Designing a minibinder against cell wall protein CWP1

Our target is CWP1, a cell wall protein from the yeast Hanseniaspora. The site we are looking at combines strands, which offer mostly nonpolar side chains, with loops that carry aromatic, polar and charged ones. Every structure and outcome here comes from a model, and none has been checked by experiment.

The target sequence, which may be just one domain of the protein: MQFTSILISLIAFAFIRKACADSVPFTLLSIFSGSVLQYASIAPNEDNILQVASPNHSTGVITDEGFFKINNNTYVYINEKNQYAVSENKCDAVSGFSIKDANINFKYPFAAHNQTEGWILYSQNQSPQDIGIAIAAITRNGSFAPDFNPNTTVSTTTTLSPA

The starting design, a helical minibinder of 74 residues: SEIRRRIRRAQRRTRRLRRRIQRAIRRVERILRDNPDLDGGIRFDLKALLVELNNRRNIAEFTLEQLQEAEAAL

The two are predicted to dock like this:
């Protein structure tokens, strides 16, 4: 009798935790010491591609599914040019983002490539001159965001592999 | 072959870099731990340095994965 009640309670707690939490909201800060990109803002440009040293600012959240959500209404994905871009369509989104050691963490790097449109973020180097930045997650208090590791169901599927 | 030798050399160089980065991370962590009264601006810059060093370690890990795949394709 008692052990059955305890088991049911533990299962209920597990379901509640899985249903609940996105990361704290954060702003994005480019980190690469000794460059013009140090402490630079990151935001989508007019073509919905992530730009470093943007005149604009972004608010981000990592969802409990591991999507990187920007400005409440768009999701980060990697387009056919290997650029980090945003889409309002969640079906376009890639999963596998987390916050670890205040970094936005993903399986591909953040390669900043200087081109006519400005510094564009790519999932791989376009030239030897590209800058591999870190993206720091900064809370509204100006503190580095706590670790956030999304739901393990996302981690155990093959949805993160190659796409 | 020449290509295999270049890949192995790049792997060794990248592993050495990763070890140096790991040591630097531990040093910065030690400074932060041992000096809880650091000025807020200095503390922020040291934490930003940790962010940067962790990213460089992740890039080194990714580079090693790519080199291992390239070697396996030979």
């Amino acid at each position: 009798m008692q052990f059955t009640s305890i088991l049911i309670s533990l299962i209920a707690f597990a379901f509640i935790r899985k249903a609940c939490a996105d990361s704290v909201p954060f702003t994005l800060l480019s980190i690469f010491s000794g460059s013009v990109l140090q402490y630079a803002s990151i935001a989508p440009n007019e073509d919905n591609i992530l730009q470093v040293a943007s005149p604009n600012h972004s608010t981000g959240v990592i969802t409990d599914e591991g999507f990187f959500k920007i400005n409440n209404n768009t999701y980060v994905y990697i387009n056919e040019k290997n650029q980090y871009a945003v889409s309002e369509n969640k079906c376009d989104a890639v999963s596998g983002f987390s916050i670890k050691d205040a970094n936005i963490n993903f399986k591909y790097p953040f390669a900043a490539h200087n081109q006519t449109e400005g510094w564009i973020l790519y999932s791989q180097n376009q030239s030897p001159q590209d800058i591999g930045i870190a993206i720091a997650a900064i809370t509204r208090n100006g503190s580095f965001a706590p670790d956030f590791n999304p739901n393990t169901t996302v981690s155990t599927t093959t949805t993160l592999s190659p796409a | 072959s020449e290509i295999r030798r270049r890949i192995r050399r790049a792997q060794r160089r990248t592993r050495r870099l990763r070890r140096r980065i790991q040591r630097a991370i531990r040093r910065v962590e030690r400074i932060l731990r041992d000096n809880p009264d650091l000025d807020g601006g200095i503390r922020f810059d040291l934490k930003a340095l940790l962010v940067e060093l962790n990213n460089r370690r992740n890039i080194a890990e990714f580079t090693l994965e790519q080199l291992q795949e390239a070697e396996a394709a030979l």

The binder meets the site with its second helix. Substitutions always refer to the binder, and each trial is built on the best design so far and compared with it.

Trial 1. We begin with K47Q. The binder's lysine lies against the ring of the target's F144. The predicted outcome is a large loss of binding, and the model can no longer place the binder reliably. Glutamine is shorter and uncharged, so perhaps the ring needs lysine's long carbon chain, its positive charge, or both.

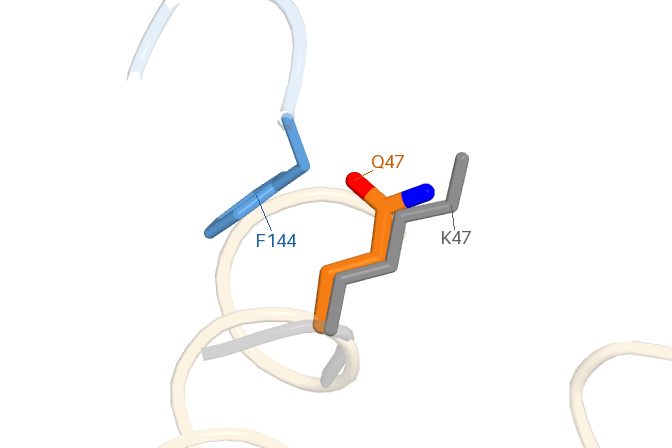
K47Q beside target F144, overlaid on the earlier pose, with the old side chain gray, the new one orange and target residues blue. Dashes in these pictures mark polar contacts in a single prediction; the text goes by what most predictions agree on, which may be fewer bonds.

Trial 2. Next is E52K. The glutamate rests on the target's I31, F32 and S33, and hydrogen-bonds to both the backbone and the side chain of S33. This variant loses much of its predicted affinity and has no dependable pose. A carboxylate accepts hydrogen bonds and lysine's amino group donates them, which probably makes it a poor partner for this loop.

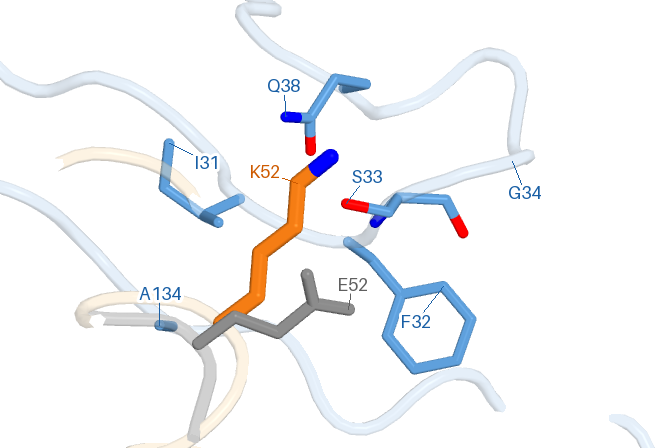
E52K overlaid on the earlier pose, near target I31, F32 and S33.

Trial 3. F44S replaces a ring that sits among the target's L29, Y39, I138 and F144. Against the best design so far, it is predicted to leave a far poorer binder, whose position is uncertain. Serine is small and polar, and presumably leaves this greasy patch uncovered.

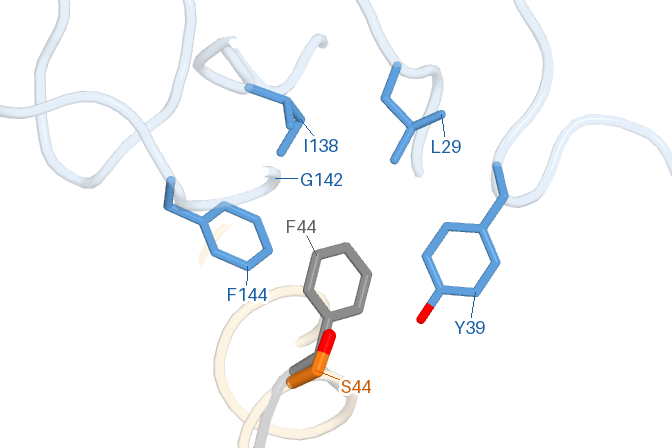
F44S overlaid on the earlier pose, among target L29, Y39, I138 and F144.

Trial 4. Now take E52K+R56D+I59A. E52 holds the target's S33 loop, while R56 only brushes F32 and I59 grazes G132. The combination badly hurts computed binding, and no trustworthy pose emerges. E52K did that much by itself, so we learn only that the other two substitutions do not rescue it.

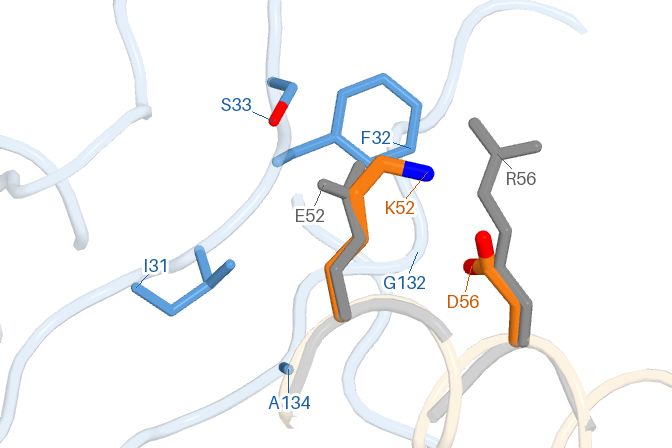
E52K and R56D overlaid on the earlier pose, near target F32, S33 and G132.

Trial 5. In F44Y+A48M+F62L, the first two old residues both touch the target's Y39, with F44 covering the wider nonpolar patch, and F62 just reaches K107 and P109. The modelled outcome is a steep drop in binding, with no settled placement. An extra hydroxyl at 44 or a longer side chain at 48 might crowd the interface, but we cannot separate the three effects.

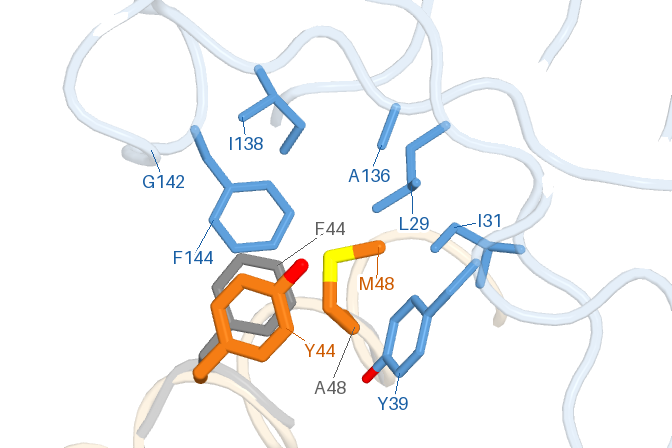
F44Y and A48M overlaid on the earlier pose, near target L29, Y39 and F144.

Trial 6. F44V+K47I+I59T changes two residues that lean on the target's F144, plus the one that skims G132. The variant is expected to lose a great deal of affinity, and its pose is unresolved. Valine and isoleucine are nonpolar, but short and branched, so they may fall short of the surface. None of the three can be singled out.

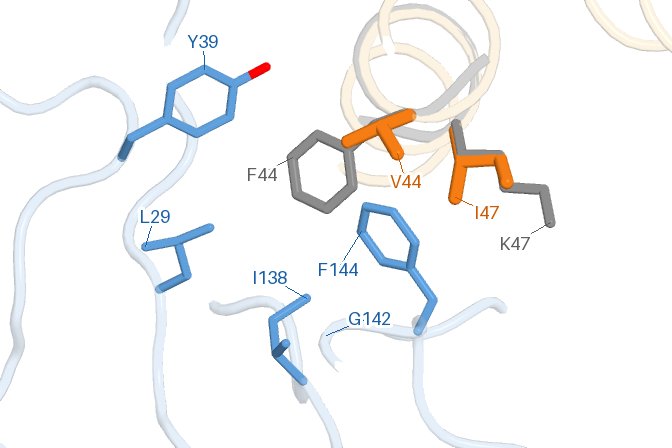
F44V and K47I overlaid on the earlier pose, near target Y39, I138 and F144.

Trial 7. Here is F44V+V51L+N58E. F44 covers the nonpolar patch, V51 touches the target's A136 and F144 and makes a backbone hydrogen bond to N103, and N58 lies at the edge of N105. The prediction is a much poorer binder that the model cannot dock with confidence. Losing the ring at 44 could be enough, so leucine at 51 and glutamate at 58 remain open questions.

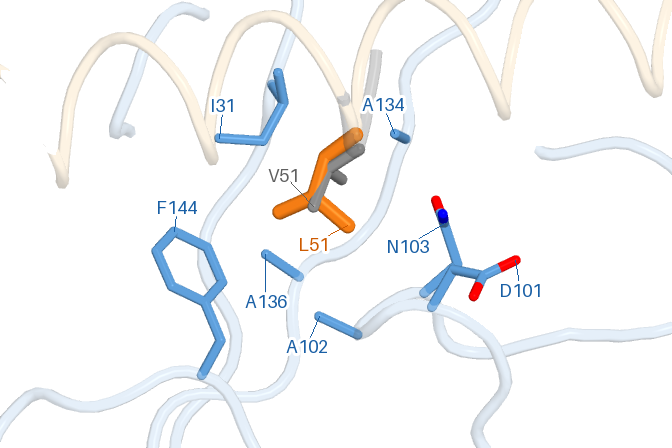
V51L overlaid on the earlier pose, near target N103, A136 and F144.

Trial 8. F44W+K47P+A48R alters the ring on the patch, the lysine on the target's F144 and the alanine on Y39. Predicted binding suffers heavily, and we get no reliable pose. Proline tends to break a helix, and arginine needs far more room than alanine. Both are plausible causes, and the effect of tryptophan cannot be read separately.

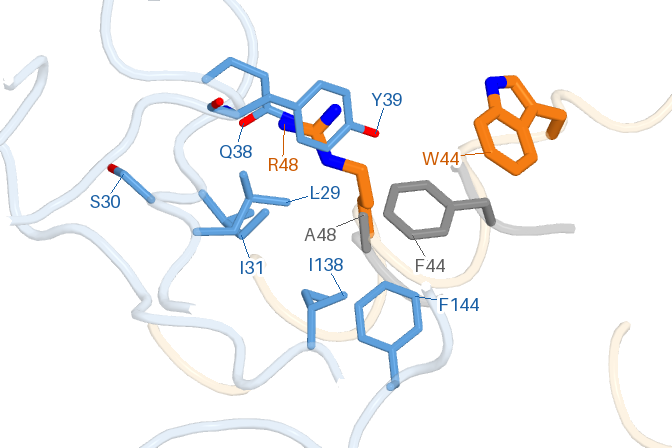
F44W and A48R overlaid on the earlier pose, near target L29, Y39 and F144.

Trial 9. N54G removes a side chain that lies against the target's D101. The computed outcome is a large loss of binding, with the binder's position left in doubt. Glycine offers the aspartate no side chain to touch, and its flexibility may also loosen the helix.

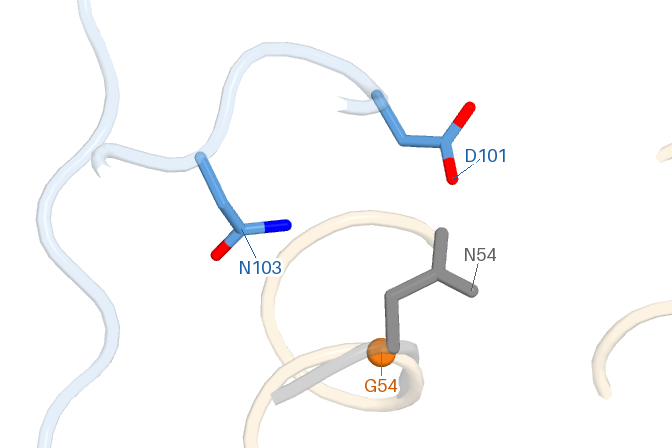
N54G overlaid on the earlier pose, near target D101 and N103.

Trial 10. N54R replaces the same asparagine, beside the target's D101. This variant gains predicted affinity. The arginine keeps the contact and adds a salt bridge to D101, and that pairing of opposite charges is the likely reason. We carry N54R forward as the best design so far.

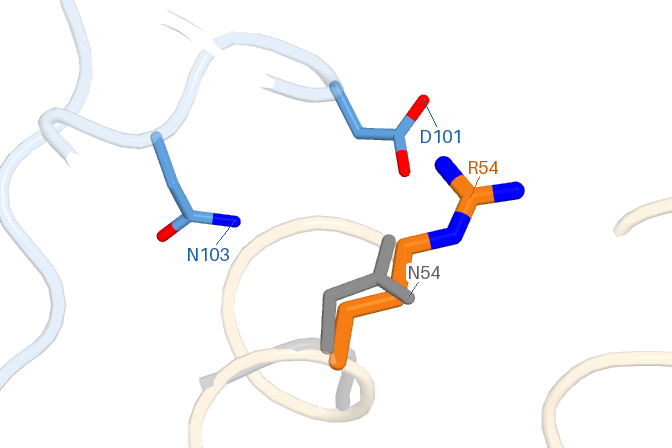
N54R with target D101 and N103.

Trial 11. With K47E we return to the lysine on the target's F144. It is predicted to leave a far poorer binder, without a credible pose. Glutamate, like glutamine, shortens the side chain and removes the positive charge. An aromatic face generally favors a cation, although these variants cannot tell charge from reach.

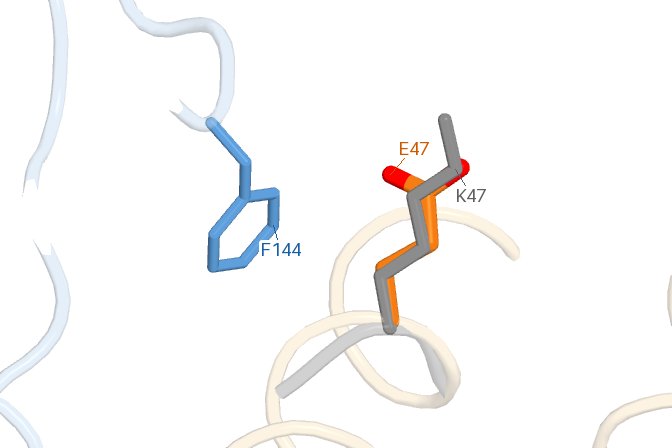
K47E overlaid on the earlier pose, beside target F144.

Trial 12. R54D replaces the arginine that pairs with the target's D101. It sharply hurts modelled binding, and the pose becomes uncertain. Two aspartates would probably repel each other here. The order at this position makes chemical sense: positive is best, neutral asparagine is tolerated, and a negative side chain or none at all does badly.

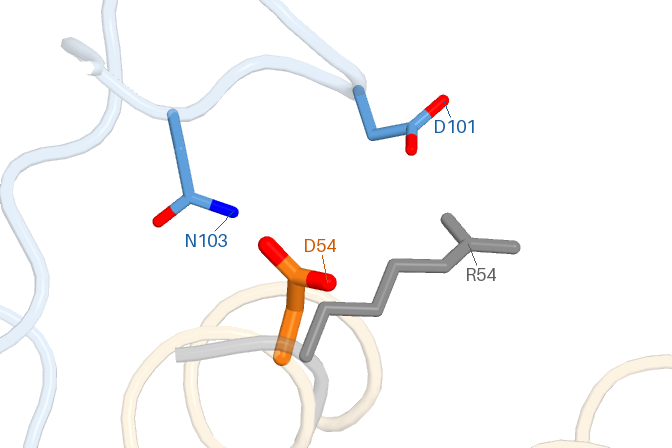
R54D overlaid on the earlier pose, near target D101 and N103.

Trial 13. E52Q swaps the carboxylate that hydrogen-bonds to the target's S33 for an amide of nearly the same shape. The predicted outcome is a major loss of binding, with no firm placement. Taken with E52K, this suggests that the loop wants the carboxylate itself, with its charge and two accepting oxygens.

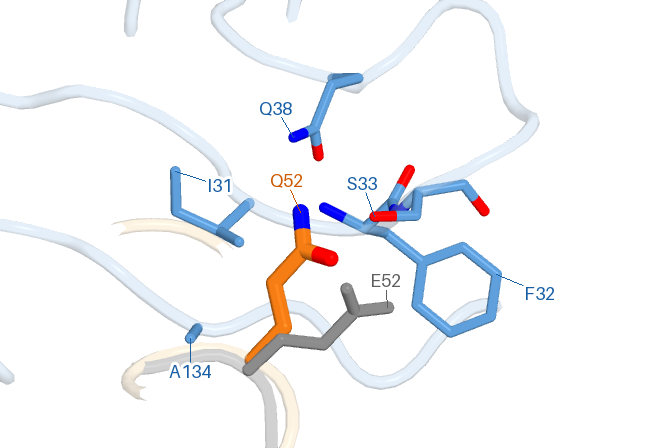
E52Q overlaid on the earlier pose, near target I31, F32 and S33.

Trial 14. F44H changes the ring that, in the current design, touches the target's Y39, I138 and F144. The variant loses a large part of its computed affinity, and the model is unsure where it sits. Histidine is aromatic, but smaller and more polar, so a ring alone seems insufficient for this patch.

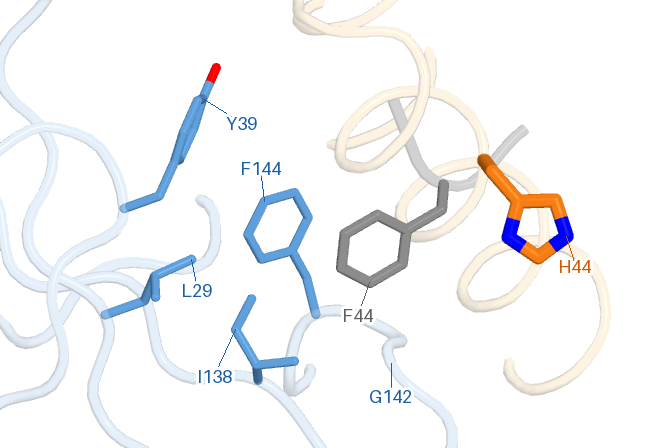
F44H among target L29, Y39, I138 and F144.

Trial 15. R56H replaces an arginine that now rests on the target's F32. It is predicted to leave a poorer binder, though the drop is less severe than the earlier ones. Histidine still touches F32, so the contacts do not explain the difference. Arginine's positive charge may suit the ring better. We keep R56.

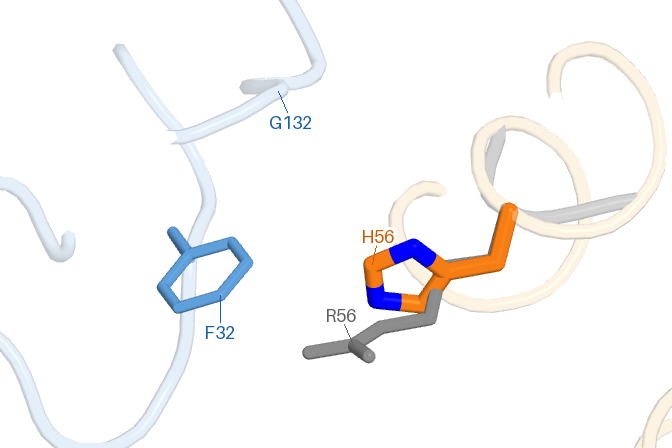
R56H with target F32 and G132.

Trial 16. Consider F44W+D45E+F62Y. F44 touches the target's Y39, I138 and F144, D45 hydrogen-bonds to Y39, and F62 now lies on Y108 and P109. Together, the substitutions help predicted binding. W44 contacts L29, Y39 and F144, no longer I138, and adds a hydrogen bond to the backbone of G142. E45 and Y62 keep their predecessors' contacts, while the binder's A48 loses touch with Y39.

Tryptophan offers a broad nonpolar face with a hydrogen-bond donor, which may explain the gain, but no variant isolates its share. It also appeared in trial 8, which suggests that its companions caused that loss. All three substitutions go forward.

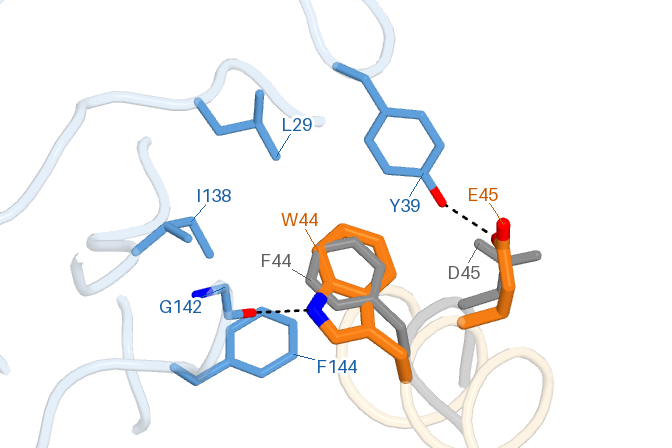
F44W and D45E with target L29, Y39, G142 and F144.

Trial 17. A10L+L17I+G40S changes two residues in the first helix and one in the second, none in steady contact with the target. The modelled outcome is no real change in binding. The new residues make no lasting contact either, which is probably why. We leave these substitutions behind.

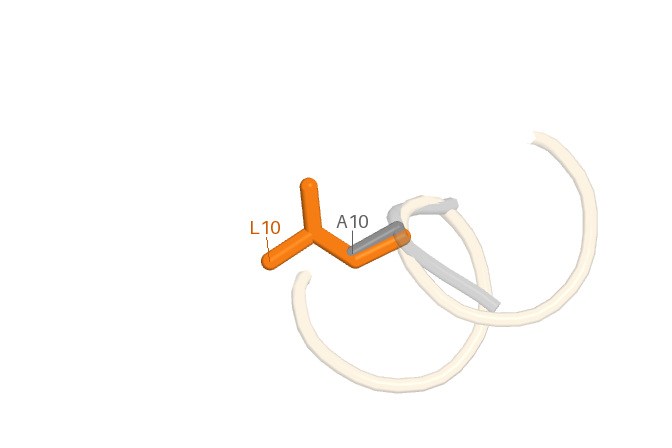
A10L, with no target residue near enough to be drawn.

The best design overall is the one from trial 16, carrying F44W+D45E+N54R+F62Y. It is predicted to bind far better than the start, and the model is confident of its interface.

The final sequence: SEIRRRIRRAQRRTRRLRRRIQRAIRRVERILRDNPDLDGGIRWELKALLVELRNRRNIAEYTLEQLQEAEAAL

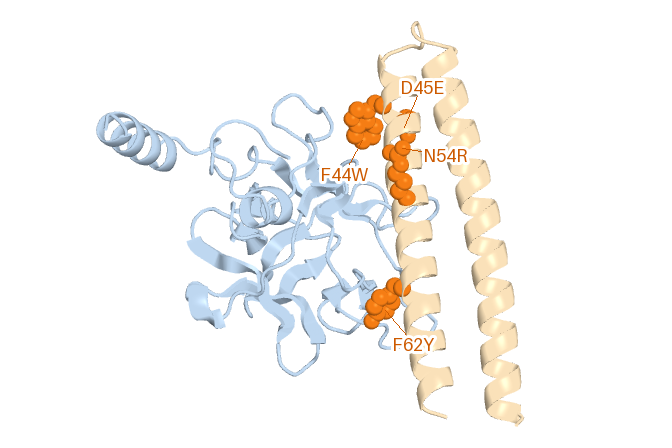
The whole final complex, with the target pale blue, the binder pale orange and the side chains that differ from the start as orange spheres.

So what does this target want from a binder? The predictions favor a large, mostly nonpolar aromatic at binder position 44, phenylalanine or tryptophan, against the target's Y39 and F144. They favor lysine at 47, also on F144, and glutamate at 52, hydrogen-bonded to S33. At 54 they favor arginine facing D101, although the final model shows that contact without the salt bridge seen earlier.

Around this core, the favored design has an acidic residue at 45 bonded to the target's Y39, arginine at 56 on F32, and an aromatic at 62 on Y108 and P109. The binder's V51 touches the target's I31 and F144 and bonds through its backbone to N103, N55 bonds to the backbone of G132 and I133, and I59 rests on G132. None of those three was changed alone, so their requirements are less certain.

The predictions argue against serine or histidine at 44, glutamine or glutamate at 47, lysine or even glutamine at 52, glycine or aspartate at 54, and histidine at 56. They favor keeping the core chemistry intact and matching each side chain to the target group it faces.